Side-chain substitutions in a nanobody designed against the XerC core-binding domain

The target is the core-binding domain of the tyrosine recombinase XerC from Shewanella oneidensis: ARCHSYLQQFEAYMQSERQLSAHTVRNYLYELQRGRELLPEGIDLLNVGREHWQQVLAKLHRKGLSPRSLSLWLSAVKQWGEFLL

The starting binder is a 121-residue nanobody: QVQLQESGGGLEQPGGSLRLSCATSGVIFGLYFVGWYRQAPGKQRELVATFDPGGEISYADFVEGRFTISRDNAKNTVYLQMNGLRPEDTAVYYCHALRVDLGRYYLADYWGQGTQVTVSS

The predicted pose of the binder on its target:
């Protein structure tokens, strides 16, 4: 199926344009999608803003994500924002 | 520079109470998550309670209403009131401050030295 094609495009971007390792790409996709699941109603990756990411951050911290995992999540969010430019 | 110093740990009987204090310097409460973690012997460090930068409070499920986090902004101090203590609450309790800058994609975190809480079995 072609649902989530923007995620497939993002994966290719990280692999090809950014030349990130397969391990890093998997981690960033995992962390980005974990954060996506916590977005407010009506917000998805194509219309997410900083205020929404702040809400996700608080939820991730509350769930007990370590500072290391939060750092990986931030890196994934950064890559996603750069991809959309 | 951020510094955190815990105090108030000790030995208690089941059902007893303790109040932990974390004196902070260099922490701006509107920019940091500030709260408490604990680590029992042989276990991973786990979140107990936290303030987010907006002042919203969160507790781990195991707290079950027994602990209360609070803060005194004038004294730059965060507290954990621990009631209904159980032997499984035995751990080193750490104060933790976390700053995340979403505009710069940067985080930094800081830990205190820890204070021992022991609940006799």
């Amino acid at each position: 199926a072609r649902c989530h094609s923007y995620l497939q495009q993002f994966e290719a971007y990280m692999q090809s344009e950014r030349q990130l390792s397969a391990h890093t790409v998997r981690n960033y996709l995992y962390e980005l999608q974990r954060g996506r699941e916590l977005l407010p109603e009506g917000i998805d990756l194509l219309n997410v803003g900083r205020e929404h990411w702040q809400q996700v951050l608080a939820k991730l911290h509350r769930k007990g994500l370590s500072p290391r995992s939060l750092s990986l999540w931030l890196s994934a969010v950064k890559q996603w924002g750069e991809f959309l430019l | 520079q951020v510094q955190l110093q815990e105090s108030g740990g000790g030995l208690e009987q089941p059902g007893g109470s303790l109040r932990l204090s974390c004196a902070t310097s260099g922490v701006i409460f509107g920019l940091y998550f500030v709260g408490w973690y604990r680590q029992a012997p042989g276990k991973q460090r786990e979140l107990v309670a936290t303030f987010d930068p907006g002042g919203e409070i969160s507790y781990a499920d195991f707290v079950e209403g027994r602990f209360t986090i609070s803060r005194d902004n004038a004294k730059n101090t965060v507290y954990l009131q621990m009631n209904g203590l159980r032997p499984e609450d035995t751990a080193v309790y750490y104060c933790h401050a976390l700053r995340v800058d979403l505009g710069r994609y940067y985080l930094a975190d800081y830990w205190g030295q820890g204070t021992q809480v022991t609940v006799s079995s």

The site is a helical surface where target Trp53, Leu57, Leu70, Trp73, Leu74 and Val77 form a hydrophobic patch, accompanied by Arg50, His61, Arg62 and Lys78. The binder's CDR3 loop covers the patch, CDR1 Phe33 lies against target Leu57, Ala58 and His61, and CDR2 meets His61 and Arg62.

All structures and substitution effects described here are computational predictions, not measurements. Numbering is sequential along each chain and follows no antibody scheme. Substitutions are always in the binder, and each design is compared with the parent sequence, the best obtained up to that point.

1. Leu102Phe and Tyr105Val alter CDR3, where Leu102 contacts target Arg50, Trp53, Gln54 and Trp73, and Tyr105 contacts Val77 and Lys78. The pair is expected to reduce affinity sharply and is discarded. No reliable complex emerges. Valine may be too short to replace the tyrosine ring, although the two effects cannot be separated.

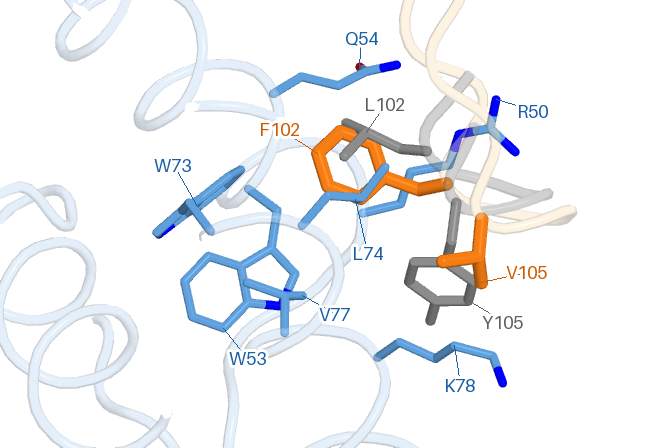
Leu102Phe and Tyr105Val near target Trp53, Trp73, Val77 and Lys78, with old side chains gray, new ones orange and target residues blue. Here and below, any dashes link polar atoms that lie close in one sampled model; some don't hold up in repeat predictions, and the text doesn't count them.

2. Leu98Asn and Val100Met replace CDR3 residues that rest on target His61 and on Leu57 and Leu74, respectively. The calculation strongly disfavors them, and the parent sequence stands. The binder's placement becomes uncertain, possibly because asparagine removes nonpolar surface or methionine overfills the valine's space.

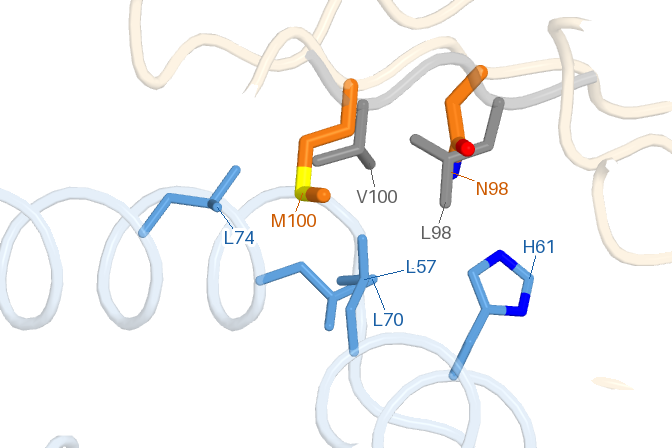
Leu98Asn and Val100Met with target Leu57, His61 and Leu74.

3. Leu98Asp and Val100Ile revisit the same contacts with target His61, Leu57 and Leu74. The predicted effect is strongly negative, so neither is kept. Again no dependable pose is found. Isoleucine adds only one carbon, which casts suspicion on the polar residue at 98, though a tight fit at 100 remains possible.

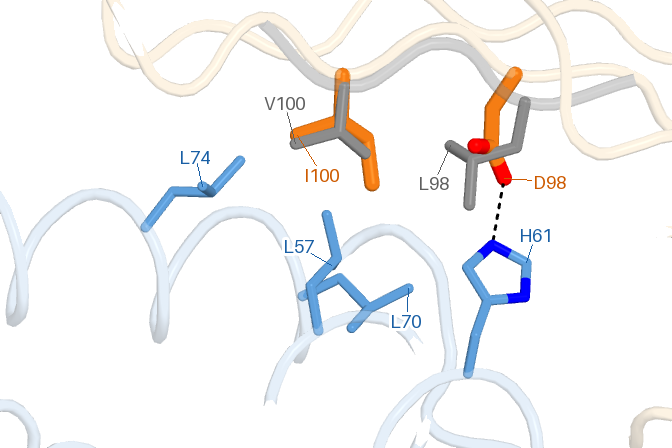
Leu98Asp and Val100Ile with target Leu57, His61 and Leu74.

4. Leu107Tyr and Asp109Tyr act late in CDR3, where Leu107 touches target Leu70 and Ser71, and Asp109 touches Pro67. They are predicted to be highly damaging and are dropped. Tyr107 hydrogen-bonds to the target backbone at Pro67 and meets Ser71 and Leu74, while Tyr109 bonds to the Leu65 backbone and meets Pro67 and Leu70. These contacts do not explain the decline.

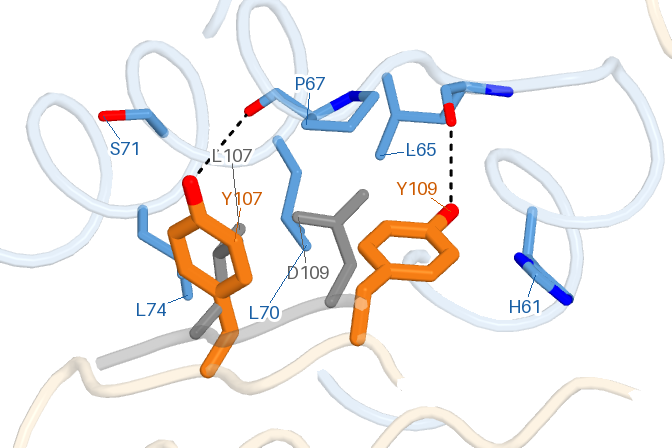
Leu107Tyr and Asp109Tyr with target Leu65, Pro67, Leu70 and Ser71.

5. Val100Tyr and Tyr106Trp enlarge two CDR3 residues, the first seated on target Leu57 and Leu74, the second only grazing Leu74. The design is predicted to diminish binding greatly and is set aside. Tyr100 retains only Leu57, Trp106 stays peripheral, and binder Leu102 loses target Trp73. A ring at 100 may displace the loop from the hydrophobic patch.

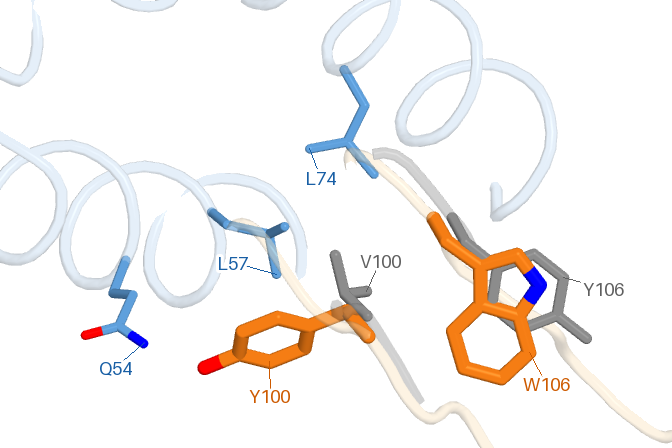
Val100Tyr and Tyr106Trp with target Gln54, Leu57 and Leu74.

6. Leu102Ile and Leu107Pro replace the leucines lying against target Arg50, Trp53, Gln54 and Trp73 and against Leu70 and Ser71. A large loss of affinity is expected, leaving the parent sequence unchanged. No credible binding geometry results. Proline restricts the backbone and isoleucine branches close to it, so either could distort CDR3.

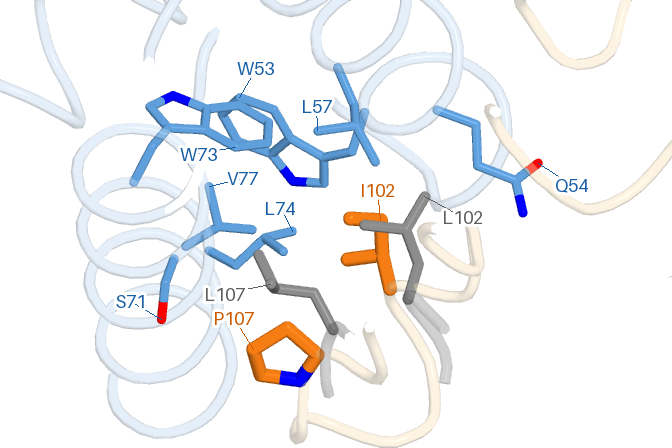
Leu102Ile and Leu107Pro with target Trp53, Ser71, Trp73 and Leu74.

7. Gly30Asn in CDR1 and Glu56Lys in CDR2 accompany Leu102Phe and Gly103Arg. Neither glycine has a stable target contact, Glu56 brushes target Arg62, and Leu102 meets Arg50, Trp53, Gln54 and Trp73. The combination is expected to enhance affinity and becomes the parent sequence. Phe102 keeps the leucine's partners and adds target Leu57 and Leu74. Arg103 lies against target Arg50, and Lys56 against Arg62 despite their like charges. Asn30 makes no steady contact, and framework Leu47 leaves target Arg62. Broader hydrophobic coverage by Phe102 is a plausible cause, though not an isolated one, and would point to Tyr105Val as the liability in design 1.

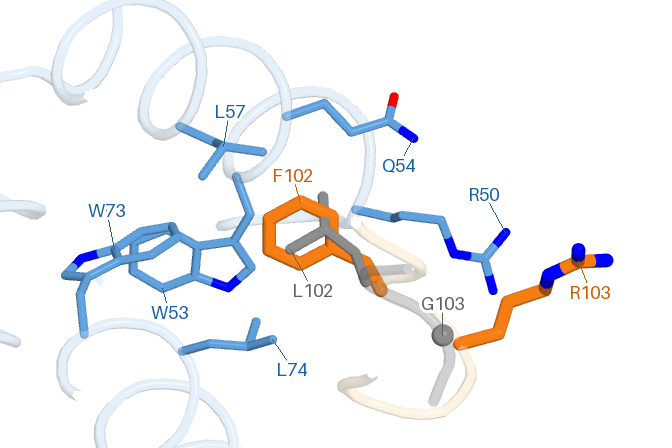
Leu102Phe and Gly103Arg with target Arg50, Trp53, Leu57, Trp73 and Leu74.

8. Thr50Val and Asp109Thr change a CDR2 residue hydrogen-bonded to target His61 and the CDR3 residue on Pro67. The calculation disfavors the pair, which is not retained. Val50 still touches His61 but lacks the hydroxyl needed for the bond, and Thr109 scarcely reaches Pro67. The missing hydrogen bond may account for the decline.

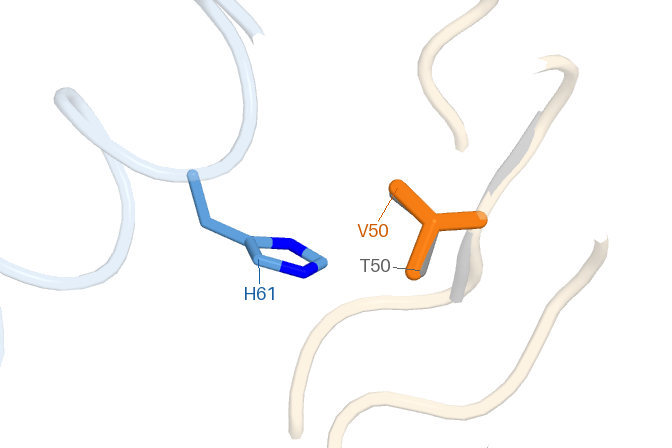
Thr50Val beside target His61.

9. Phe33Ser is combined with His96Met, Tyr105Met and Tyr106Phe in CDR3. Phe33 covers target Leu57, Ala58 and His61, and Tyr105 now spans Leu74, Val77 and Lys78, while His96 and Tyr106 lightly touch Pro67 and Leu74, respectively. The set is predicted to be severely damaging and is rejected. The binder shifts, with Ser33 hardly reaching His61, Met96 settling on Pro67, Met105 moving toward Trp53 and Trp73, and Phe106 remaining marginal. Binder Thr50 loses target His61, and binder Asp52 loses its salt bridge to Arg62. The rings at 33 and 105 probably help fix the binder's orientation.

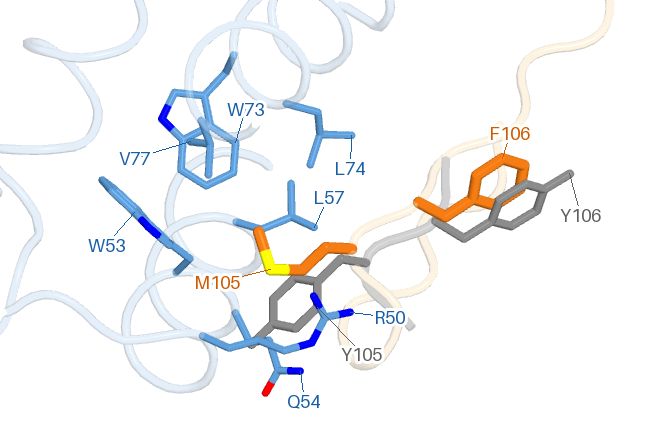
Tyr105Met and Tyr106Phe with target Trp53, Trp73, Leu74 and Val77, the old binder superimposed on the new pose.

10. Leu31Lys changes a CDR1 residue with no lasting target contact, and Tyr106Thr one that skims target Leu74. The predicted effect is positive, and both enter the parent sequence. Neither position gains a partner, although framework Leu47 now touches target Gly64. The contacts offer no clear explanation; polar side chains may simply suit these peripheral positions.

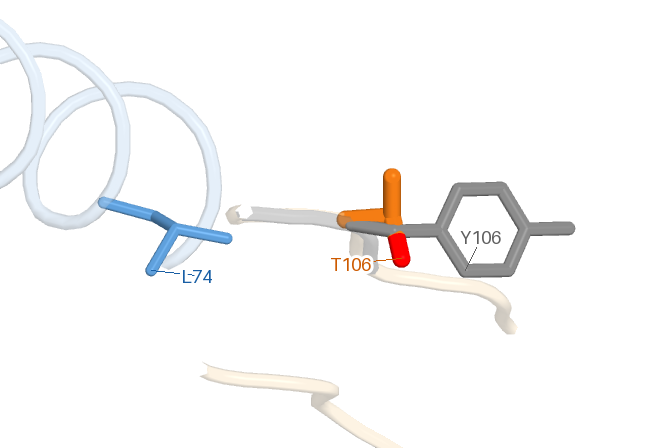
Tyr106Thr near target Leu74.

11. Lys56Asn and Tyr105Asp replace the lysine beside target Arg62 and the ring across Leu74, Val77 and Lys78. They are predicted to diminish binding markedly and are abandoned. The complex cannot be modelled with confidence. Aspartate could in principle pair with target Lys78, but it is probably a poor cover for the neighboring nonpolar side chains.

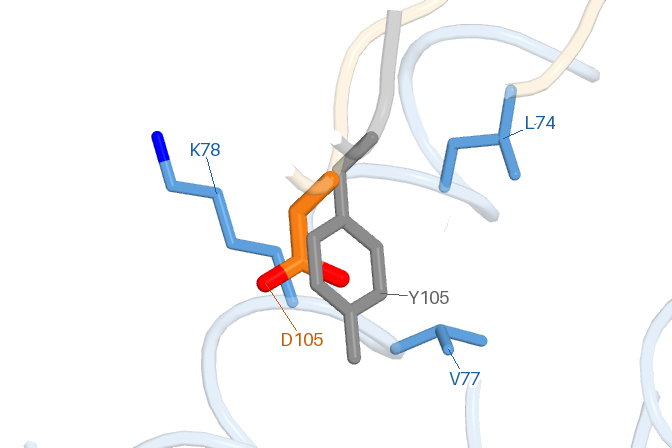
Tyr105Asp with target Leu74, Val77 and Lys78.

12. Asp52Glu lengthens the CDR2 residue salt-bridged to target Arg62, and Asp109Ser shortens the residue on Pro67. The pair is predicted to be advantageous and defines the new parent sequence. Glu52 keeps the salt bridge and also rests against Arg62, whereas Ser109 only grazes Pro67. Binder Tyr37, Leu47 and Ser58 lose contact with target Pro67, Gly64 and Arg62, respectively. Glutamate's extra methylene may give a better approach to the arginine, though Ser109 could also contribute.

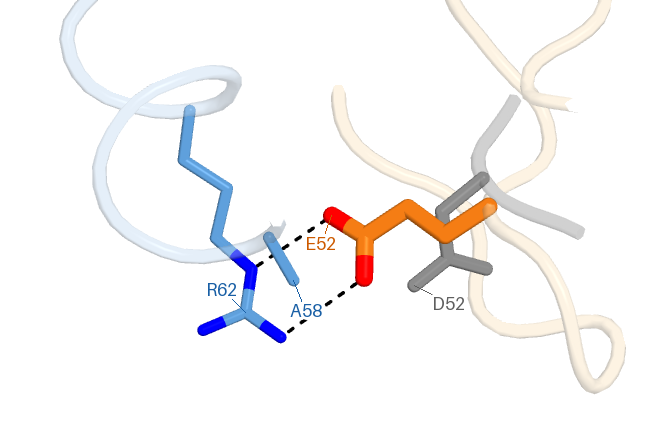
Asp52Glu with target Ala58 and Arg62.

13. Glu52Asp shortens the partner of target Arg62, while Tyr105Phe removes the hydroxyl from the ring on Leu74, Val77 and Lys78. Affinity is expected to fall, so the parent sequence is kept. Phe105 preserves the tyrosine's contacts, but Asp52 no longer engages the target. Binder Lys56 also slips off Arg62 as Ser58 returns to it. The lost salt bridge is the likelier cause.

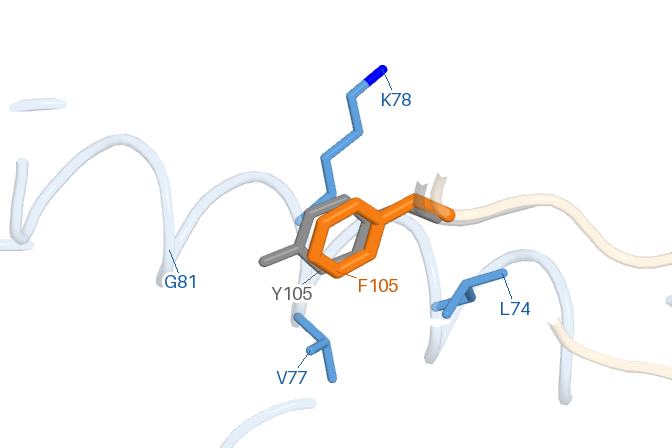
Tyr105Phe with target Leu74, Val77 and Lys78.

14. Val100Ala, Phe102Leu, Arg103Ile and Tyr105Ser reduce four CDR3 side chains that together cover the target from Arg50 and Trp53 to Val77 and Lys78. The calculation heavily disfavors the design, and it is discarded. Ala100 loses target Leu74, Leu102 loses Arg50, Leu57 and Trp73, and Ser105 retains only Lys78. Ile103 stays on Arg50 without the like charge, but any relief is apparently outweighed by thinner hydrophobic coverage.

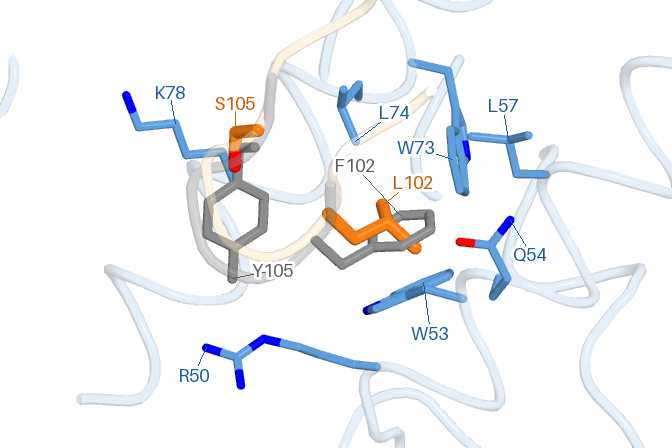
Phe102Leu and Tyr105Ser with target Trp53, Leu57, Trp73, Leu74 and Lys78.

15. Lys56Asn replaces the residue against target Arg62, and Phe102Tyr adds a hydroxyl to the ring contacting Arg50, Trp53, Gln54, Leu57, Trp73 and Leu74. The predicted effect is negative, and neither is carried forward. Asn56 has no stable partner, and Tyr102 loses both tryptophans and Leu74. Gains elsewhere, including a hydrogen bond from framework Tyr37 to target His61, do not compensate. The hydroxyl may be difficult to bury in this nonpolar patch.

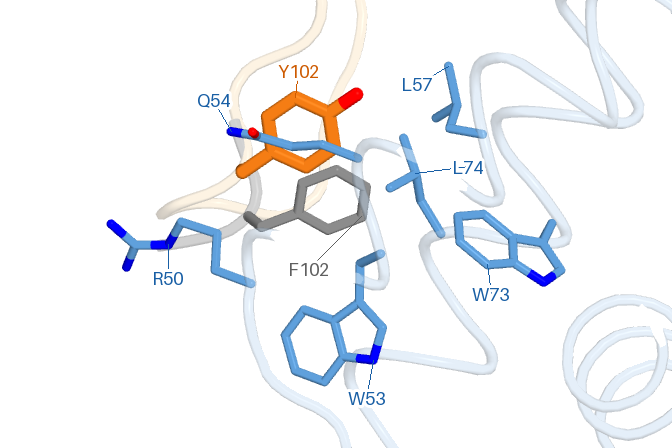
Phe102Tyr with target Trp53, Leu57, Trp73 and Leu74.

16. Glu52Asp and Thr106Tyr restore two starting residues, replacing the salt-bridge partner of target Arg62 and a marginal contact with Leu74. They are expected to reduce affinity, and the parent sequence stands. Asp52 merely brushes target Ala58, binder Ser58 regains Arg62, and Tyr106 remains peripheral. As in design 13, aspartate fails to hold the salt bridge in this background, although Tyr106 may share responsibility.

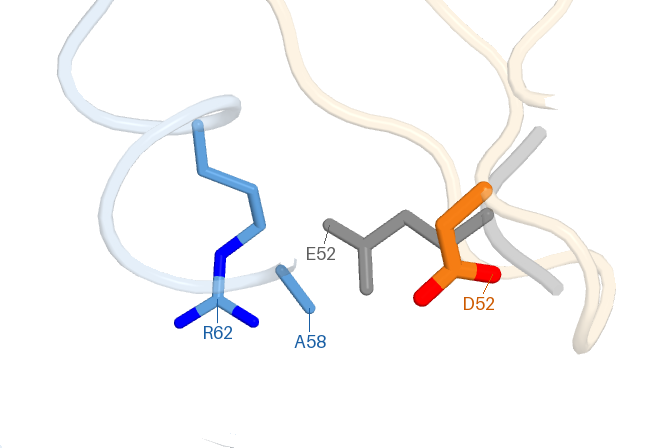
Glu52Asp with target Ala58 and Arg62.

Design 12 is the best overall, with a confidently modelled interface and a large predicted improvement over the start. It carries Gly30Asn, Leu31Lys, Asp52Glu, Glu56Lys, Leu102Phe, Gly103Arg, Tyr106Thr and Asp109Ser.

Its sequence is: QVQLQESGGGLEQPGGSLRLSCATSGVIFNKYFVGWYRQAPGKQRELVATFEPGGKISYADFVEGRFTISRDNAKNTVYLQMNGLRPEDTAVYYCHALRVDFRRYTLASYWGQGTQVTVSS

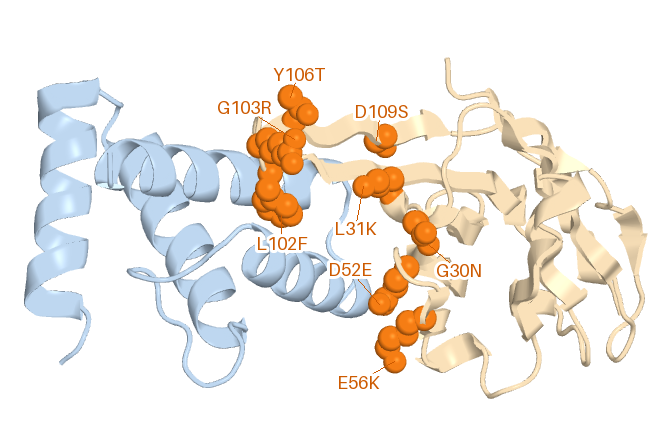
The final complex, with the target pale blue, the binder pale orange and side chains that differ from the start as orange spheres.

Although no substitution is tested alone, the predictions favor close nonpolar coverage of the target's hydrophobic patch. Binder Phe102 reaches target Trp53, Leu57, Trp73 and Leu74, a compact Val100 sits on Leu57 and Leu74, and an aromatic ring at 105 spans Leu74, Val77 and Lys78. Binder Phe33 and Leu107 extend this surface to target His61 and Leu70. At the polar edge, the favored arrangement places binder Thr50 against target His61 and a glutamate at 52 within salt-bridge reach of Arg62. Basic residues at binder positions 56 and 103 are accommodated beside target arginines, and small polar residues suit 106 and 109.

The calculations argue against small side chains at binder positions 33 and 105, polar replacements for Leu98, resizing Val100, a hydroxyl on the ring at 102, proline at 107, and paired tyrosines at 107 and 109.